# Replacements at the interface of a nanobody and an ABM domain

The target was an ABM domain-containing protein from Actinomycetes, and the sequence used may represent a single domain of it. The binding site was largely helical. All structures came from a prediction model, and each effect on binding was judged from the modelled interface rather than measured.

Target sequence: MTTLHIDNTVHDYDSWKEAFDRYESFRKERGVRSYRIARDAADPQRVFVDLDFDDAGAATEFRGALEKIWATPLSQSQMIGHGAPMLLDVVVSRTL

Starting nanobody: QVQLVESGGGLVQAGGSLRLSCVVSGSISKFFIMGWYRQAPGKQRELVAAILSDGYANYVDSVKGRFTISKDNAKKTVYLQMNSLKPEDTADYFCNLEDLSSPEPGVWGQGTQVTVSS

Structure prediction before any mutation:
Amino acid sequence: MTTLHIDNTVHDYDSWKEAFDRYESFRKERGVRSYRIARDAADPQRVFVDLDFDDAGAATEFRGALEKIWATPLSQSQMIGHGAPMLLDVVVSRTL
Amino acid sequence: QVQLVESGGGLVQAGGSLRLSCVVSGSISKFFIMGWYRQAPGKQRELVAAILSDGYANYVDSVKGRFTISKDNAKKTVYLQMNSLKPEDTADYFCNLEDLSSPEPGVWGQGTQVTVSS
Repeated sequence: MTTLHIDNTVHDYDSWKEAFDRYESFRKERGVRSYRIARDAADPQRVFVDLDFDDAGAATEFRGALEKIWATPLSQSQMIGHGAPMLLDVVVSRTL
Repeated sequence: QVQLVESGGGLVQAGGSLRLSCVVSGSISKFFIMGWYRQAPGKQRELVAAILSDGYANYVDSVKGRFTISKDNAKKTVYLQMNSLKPEDTADYFCNLEDLSSPEPGVWGQGTQVTVSS
């Protein structure tokens, strides 16, 4: 499993989440199997997204689509900034 | 290959209206973002409005309530209805398309000039 890890800083979480949700069909089509969204408890404008893929090639391609989304004025109006997306090879996943 | 052709610009008095059109030639995938930008002389190109493939529209504060972006999927056309025009709206207006399913760079039209006289 490959996870694409995304570190965002947003102006307003609810507005950002509304835009994020509009890409749900796109995420399904491009191979996202599941995802998690977390906010920094000390800085709620900092939003972390993990997108899970079965195929590392799909994760790499999705990173390219993210760059297009982030370049759009719509995305720029909602975001203060973002870190470089990280491709993570998940080696352990456990529920206790 | 995708191309964008803008039309509808012109000279109009303050308080007037114009409708810009952006016709897309070629194939558009299911997932895209289209937008209108403008560039006044000596200024950077700036966002005016954007519309997602599902019809969700967004606007910069300076045009909210005056401008409306819309699309007609059958005609492969995106519109910008501009009402209550002000001299500060004077600019070249450009249409942009980002195809999210393509690795290719986004596409820009040649632009259409809008001049608002007082």

Residues are numbered sequentially along each chain, not by an antibody scheme. The site included the target's Arg22, Tyr23, Ser25, Phe26, Glu29 and Arg30 in one stretch, and Lys68, Ile69, Thr72, Pro73 and Leu74 in another.

Each mutant was built on and compared with the template, the best design up to that point. Replaced residues belong to the nanobody, and the residues they touch belong to the target.

## Asn58Arg + Ser102Ala

Asn58 in CDR2 rested on Leu74, and Ser102 in CDR3 made a backbone hydrogen bond to Lys68. The mutant was predicted to be neutral, so the starting design remained the template. Both contacts survived, probably because arginine's aliphatic stem can lie against leucine and a backbone bond needs no serine hydroxyl.

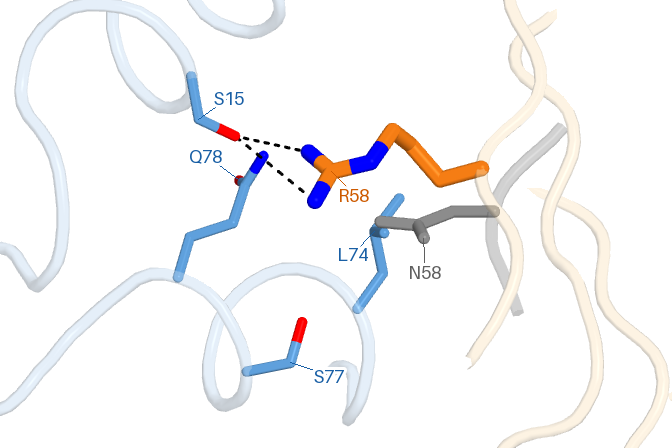
Asn58Arg near Leu74, Ser77 and Gln78, with the old side chain gray, the new one orange and target residues blue. Dashes in these pictures mark polar contacts in a single prediction; a bond that most other predictions lack is treated as absent in the text.

## Ile33Glu + Leu100Phe

Ile33 in CDR1 touched Thr72, while Leu100 in CDR3 sat against Tyr23, Phe26 and Ile69. This pair was expected to enhance affinity and became the template. Glu33 stayed on Thr72, and Phe100 kept leucine's partners while also reaching Lys68 and Thr72. The ring may fill this largely hydrophobic patch more completely, though either replacement could have contributed.

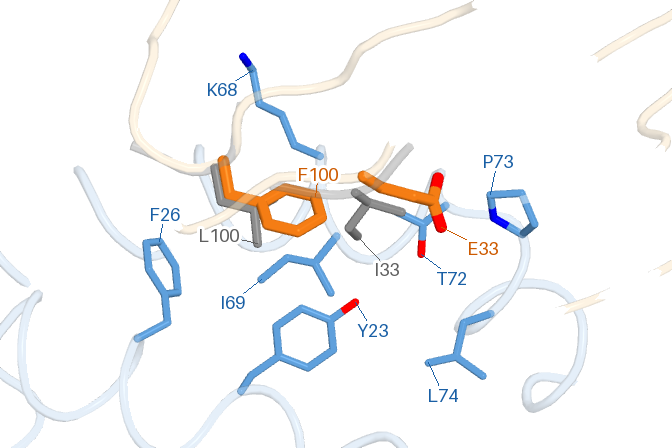
Leu100Phe and Ile33Glu with the target's Tyr23, Phe26, Lys68, Ile69 and Thr72.

## Asp99Tyr + Ser101Arg

In CDR3, Asp99 had a backbone hydrogen bond to Lys68, and Ser101 grazed Phe26. The mutant ranked far lower. It could not be placed reliably on the target, leaving no contacts to explain the result.

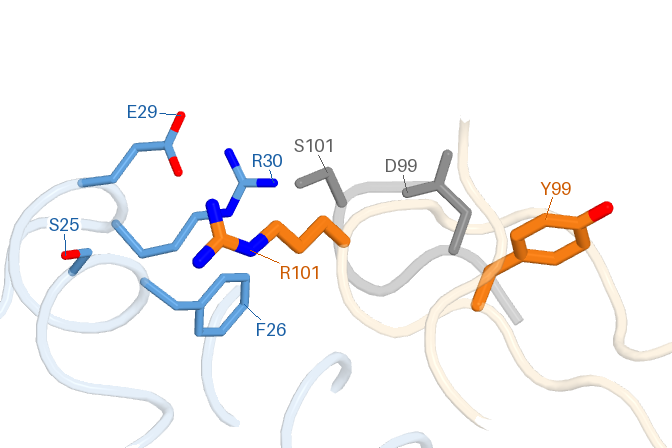
Ser101Arg and Asp99Tyr, shown with the target's Ser25, Phe26, Glu29 and Arg30.

## Asp99Gly + Pro103Gly

Both CDR3 residues met Lys68, Asp99 through a backbone bond and Pro103 only faintly. Predicted binding was much worse. Again no trustworthy complex emerged; the glycines may have made the loop too flexible.

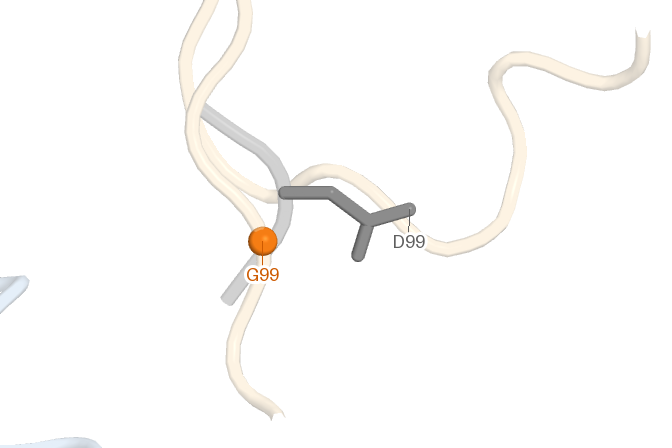
Asp99Gly, with no target residue near enough to be drawn.

## Phe31Ile + Tyr56Phe

Phe31 in CDR1 lay across Ser25, Phe26 and Glu29, and Tyr56 in CDR2 covered Arg22 and Leu74. The replacements were predicted to be strongly deleterious. Phe56 retained tyrosine's partners, but Ile31 reached only Phe26. Reduced coverage of the helix is a plausible cause, although the missing hydroxyl at 56 could also matter.

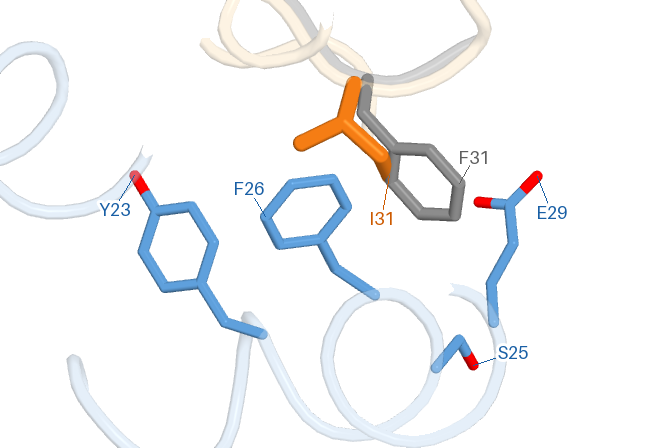
Phe31Ile beside the target's Ser25, Phe26 and Glu29.

## Tyr56Trp + Pro103Tyr

Tyr56 leaned on Arg22 and Leu74, while Pro103 brushed Lys68. This mutant was predicted to bind worse. Trp56 extended to Ala19, Tyr103 remained marginal, and the binder's Glu33 gained a hydrogen bond to Thr72. These contacts do not explain the decline, which might reflect the loss of proline's restraint on CDR3.

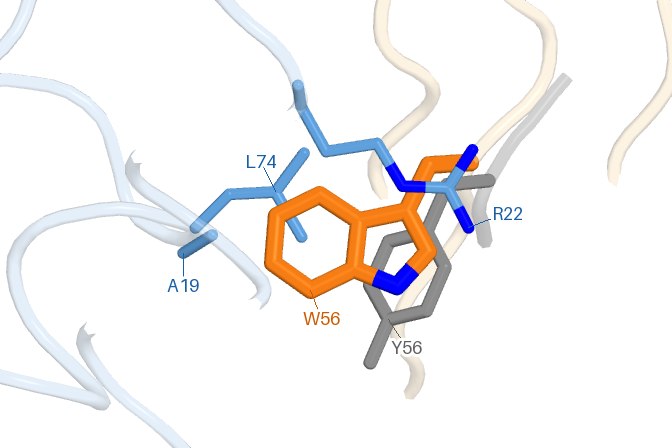
Tyr56Trp with the target's Ala19, Arg22 and Leu74.

## Phe31Glu + Asn58Ala

Phe31 spanned Ser25, Phe26 and Glu29; Asn58 only skimmed Pro73 and Leu74. A large reduction in affinity was expected. Ala58 touched Leu74, while Glu31 kept only Phe26 and brought its negative charge close to Glu29, a likely source of repulsion. The binder's Phe100 also lost Phe26, and its Tyr56 lost Leu74.

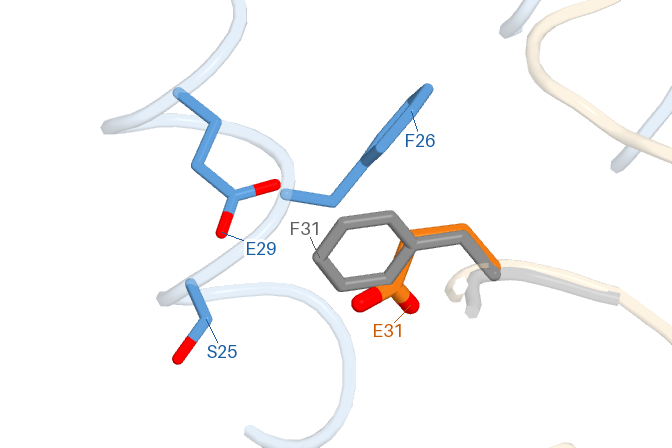
Phe31Glu near the target's Ser25, Phe26 and Glu29.

## Asp54Thr + Phe100Leu

Asp54 in CDR2 formed a salt bridge with Arg22, and Phe100 contacted Tyr23, Phe26, Lys68, Ile69 and Thr72. The pair ranked far below the template. Uncharged Thr54 scarcely reached Arg22, and Leu100 gave up Lys68 and Thr72. Either the lost charge pair or the reduced packing could account for this.

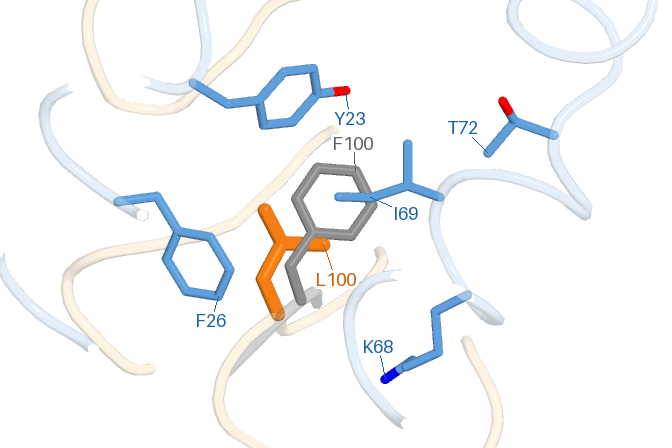
Phe100Leu among the target's Tyr23, Phe26, Lys68, Ile69 and Thr72.

## Phe31Tyr + Glu33Ile

In CDR1, Phe31 covered Ser25, Phe26 and Glu29, and Glu33 rested on Thr72. The mutant was predicted to bind much worse. Yet Tyr31 kept its partners and added a hydrogen bond to Glu29, while Ile33 touched both Thr72 and Leu74. The contacts offer no clear explanation.

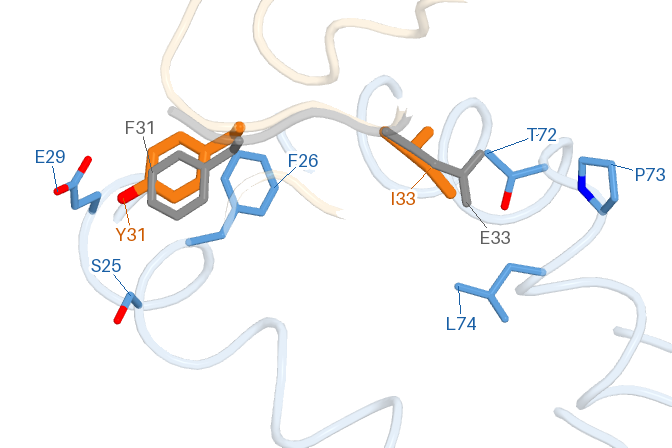
Phe31Tyr and Glu33Ile with the target's Ser25, Phe26, Glu29, Thr72 and Leu74.

## Glu33Ile + Glu98Asp

Glu33 lay against Thr72, and Glu98 in CDR3 formed a salt bridge with Lys68. Together the replacements were expected to reduce affinity sharply. Asp98 preserved the bridge, and Ile33 again reached Thr72 and Leu74. The recurrence of Ile33 suggested that a polar residue suits this position better, although neither mutant isolated it.

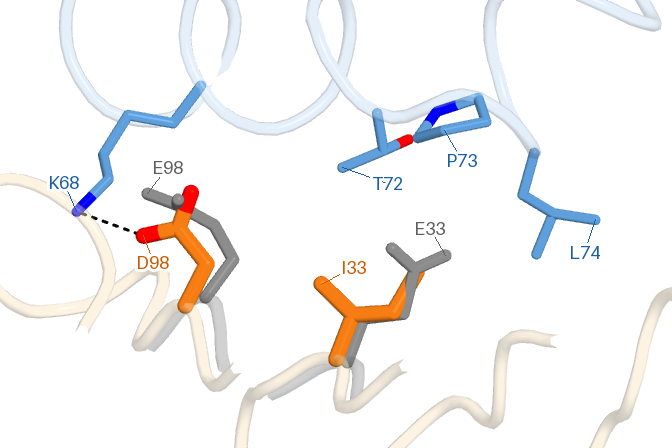
Glu33Ile and Glu98Asp near the target's Lys68, Thr72, Pro73 and Leu74.

## Ser102Glu + Glu104Asp

Both CDR3 residues made backbone hydrogen bonds to Lys68. The ranking was essentially unchanged, and the template was retained. Both bonds persisted, consistent with contacts that depend more on the loop's path than on its side chains.

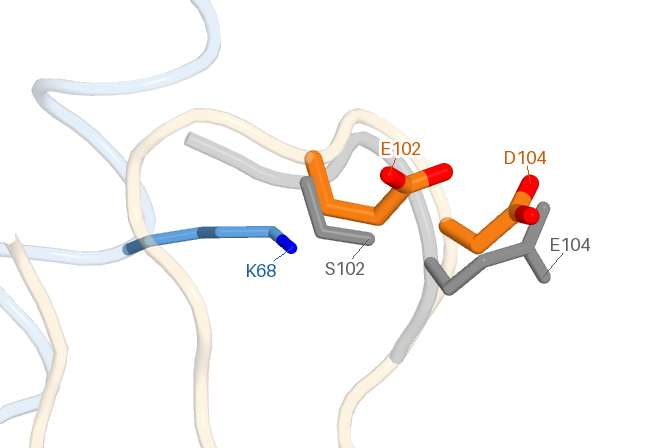
Ser102Glu and Glu104Asp beside the target's Lys68.

## Phe31Trp + Asp99Arg

Phe31 sat on Ser25, Phe26 and Glu29, and Asp99 held Lys68 through a backbone bond. The predicted effect was strongly deleterious. Trp31 added a hydrogen bond to Glu29 and Arg99 kept the backbone bond, but the binder's Phe100 lost Phe26. The larger ring may have crowded that region, or arginine may be unwelcome near the target's Lys68.

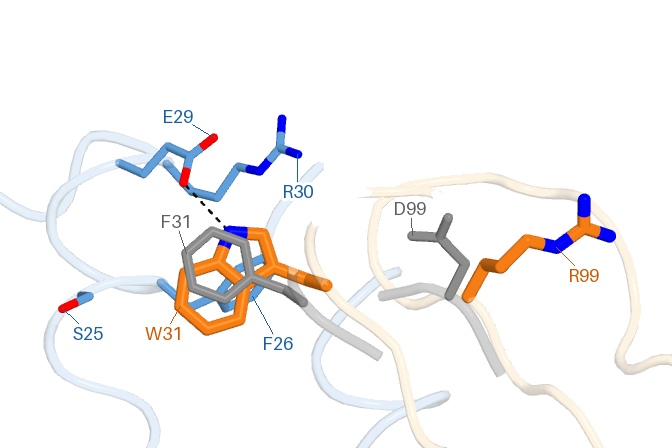
Phe31Trp and Asp99Arg with the target's Ser25, Phe26, Glu29 and Arg30.

## Phe31His + Glu33Ile

The CDR1 contacts involved were those of Phe31 with Ser25, Phe26 and Glu29, and of Glu33 with Thr72. This combination ranked far lower. His31 hydrogen-bonded to Glu29 but lost Ser25, and Ile33 touched Thr72 and Leu74. As with Tyr31 and Trp31, a bond to Glu29 apparently could not offset the other changes.

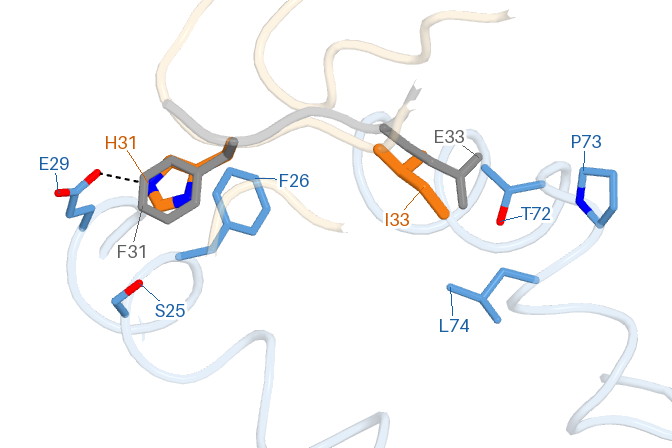
Phe31His and Glu33Ile near the target's Ser25, Phe26, Glu29, Thr72 and Leu74.

## Phe31Gly + Asp54Glu

Phe31 lay along Ser25, Phe26 and Glu29, while Asp54 paired with Arg22. Much worse binding was predicted. The binding position was too uncertain to assign contacts. Removing the ring was the more drastic change, but lengthening the acid may also have played a part.

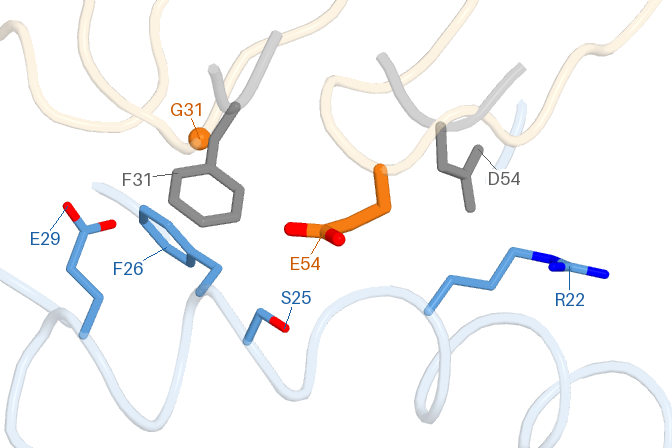
Phe31Gly and Asp54Glu with the target's Arg22, Ser25, Phe26 and Glu29.

## Ala50Tyr + Ser101Glu

Ala50 in CDR2 touched Pro73, and Ser101 made slight contact with Phe26. The pair was predicted to be neutral and was not carried forward. Tyr50 added Leu74, while Glu101 rested on Phe26 and formed a salt bridge with Arg30. Its proximity to the like-charged Glu29 may have cancelled those gains.

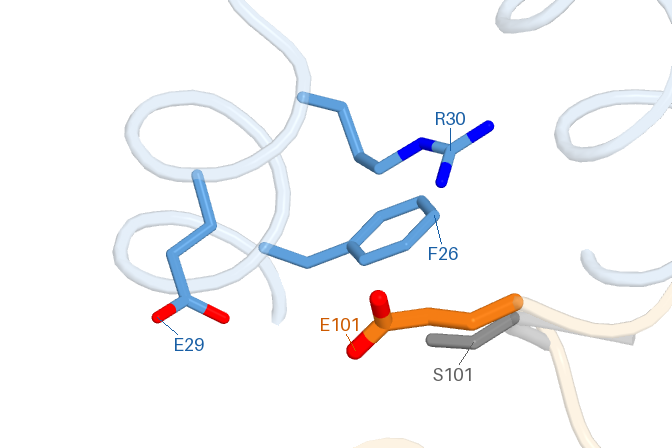
Ser101Glu near the target's Phe26, Glu29 and Arg30.

## Tyr56Trp + Asn58Ile

In CDR2, Tyr56 contacted Arg22 and Leu74, and Asn58 lay at the fringe of Pro73 and Leu74. This mutant was expected to enhance affinity greatly and became the template. Trp56 reached Ala19, Arg22, Leu74 and Gln78, and Ile58 settled on Pro73 and Leu74. The binder's Glu33 now hydrogen-bonded to Thr72 and the Leu74 backbone, although its Phe31 lost Glu29.

A fuller hydrophobic enclosure of Leu74 probably helped. Since Trp56 had ranked lower alongside Tyr103, the gain may depend on Ile58, on keeping Pro103, or on both.

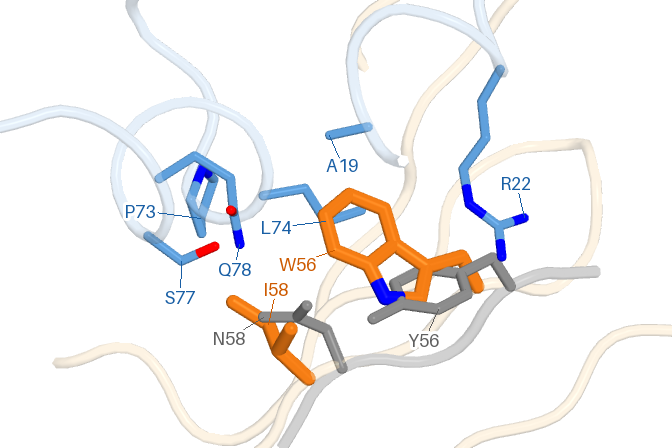
Tyr56Trp and Asn58Ile around the target's Ala19, Arg22, Pro73, Leu74 and Gln78.

## Trp56Glu + Ile58Gln

Trp56 covered Ala19, Arg22, Leu74 and Gln78, with Ile58 on Pro73 and Leu74. The replacements ranked far below the new template. Glu56 gained a salt bridge to Arg22 but lost Ala19 and Gln78. Gln58 bonded to the Leu74 backbone, while the binder's Glu33 lost its hydrogen bonds. The new polar links seemed a poor exchange for hydrophobic cover.

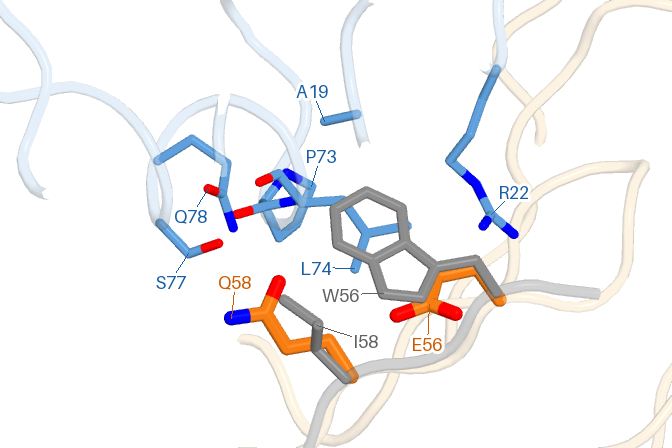
Trp56Glu and Ile58Gln with the target's Ala19, Arg22, Pro73, Leu74 and Gln78.

## Glu33Asp + Ser101Gly

Glu33 hydrogen-bonded to Thr72 and the Leu74 backbone, and Ser101 now bonded to Arg30. Affinity was expected to fall steeply. Asp33 bonded to Tyr23 and Thr72 but no longer reached Leu74, while Gly101 met Arg30 through a backbone bond. The binder's Ile58 lost Pro73 and its Phe100 lost Thr72, suggesting that the shorter acid or a looser CDR3 had shifted the fit.

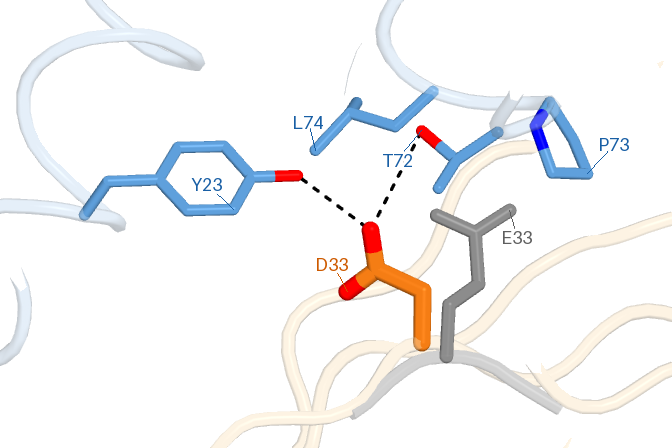
Glu33Asp among the target's Tyr23, Thr72, Pro73 and Leu74.

## Phe100Trp + Glu104Trp

Phe100 sat among Tyr23, Phe26, Lys68, Ile69 and Thr72, and Glu104 made a backbone bond to Lys68. The mutant was predicted to be highly deleterious. Trp104 kept that bond, but Trp100, like leucine before it, missed Lys68 and Thr72. Phenylalanine may match the space best, though removing a negative charge near Lys68 could also have contributed.

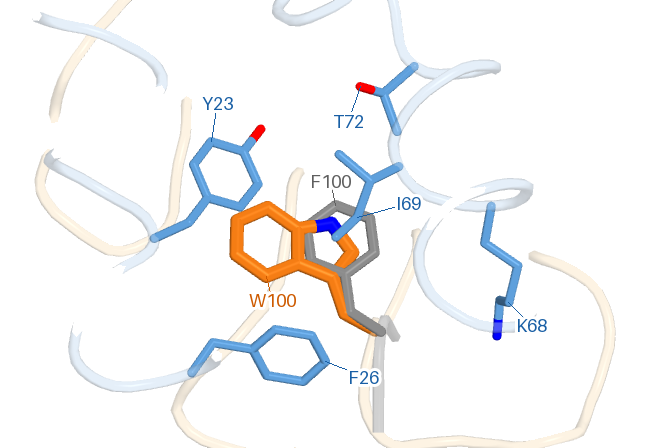
Phe100Trp with the target's Tyr23, Phe26, Lys68, Ile69 and Thr72.

## Ile33Glu + Tyr56Trp + Asn58Ile + Leu100Phe

The best design overall carried these four replacements. It ranked far higher than the starting nanobody, and its interface was predicted with confidence.

Final nanobody: QVQLVESGGGLVQAGGSLRLSCVVSGSISKFFEMGWYRQAPGKQRELVAAILSDGWAIYVDSVKGRFTISKDNAKKTVYLQMNSLKPEDTADYFCNLEDFSSPEPGVWGQGTQVTVSS

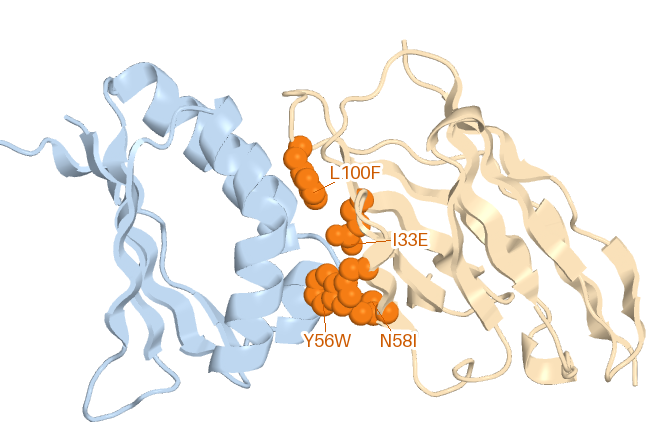
The whole final complex, with the target pale blue, the binder pale orange and side chains that differ from the start as orange spheres.

## What this target wants from a binder

The predictions favored hydrophobic cover anchored by well-placed acids, although paired replacements leave each position's share uncertain. Phenylalanine suited binder position 100, against the target's Tyr23, Phe26, Lys68, Ile69 and Thr72, and position 31, against Ser25 and Phe26. Trp56 together with Ile58 suited the surface running from the target's Arg22 to Pro73 and Leu74.

Among polar residues, the models favored the binder's Glu33, long enough to bond to both Thr72 and the Leu74 backbone, with Asp54 facing Arg22 and Glu98 facing Lys68. CDR3 also held Lys68 through backbone bonds at 99, 102 and 104. Position 102 tolerated alanine or glutamate and 104 tolerated aspartate, whereas every mutant that altered Asp99 or Pro103 ranked lower.

The predictions argued against replacing either phenylalanine, shortening Glu33 or making it hydrophobic, introducing glycine into CDR3, and making 56 and 58 polar together. An added hydrogen bond or salt bridge did not by itself signal better predicted binding.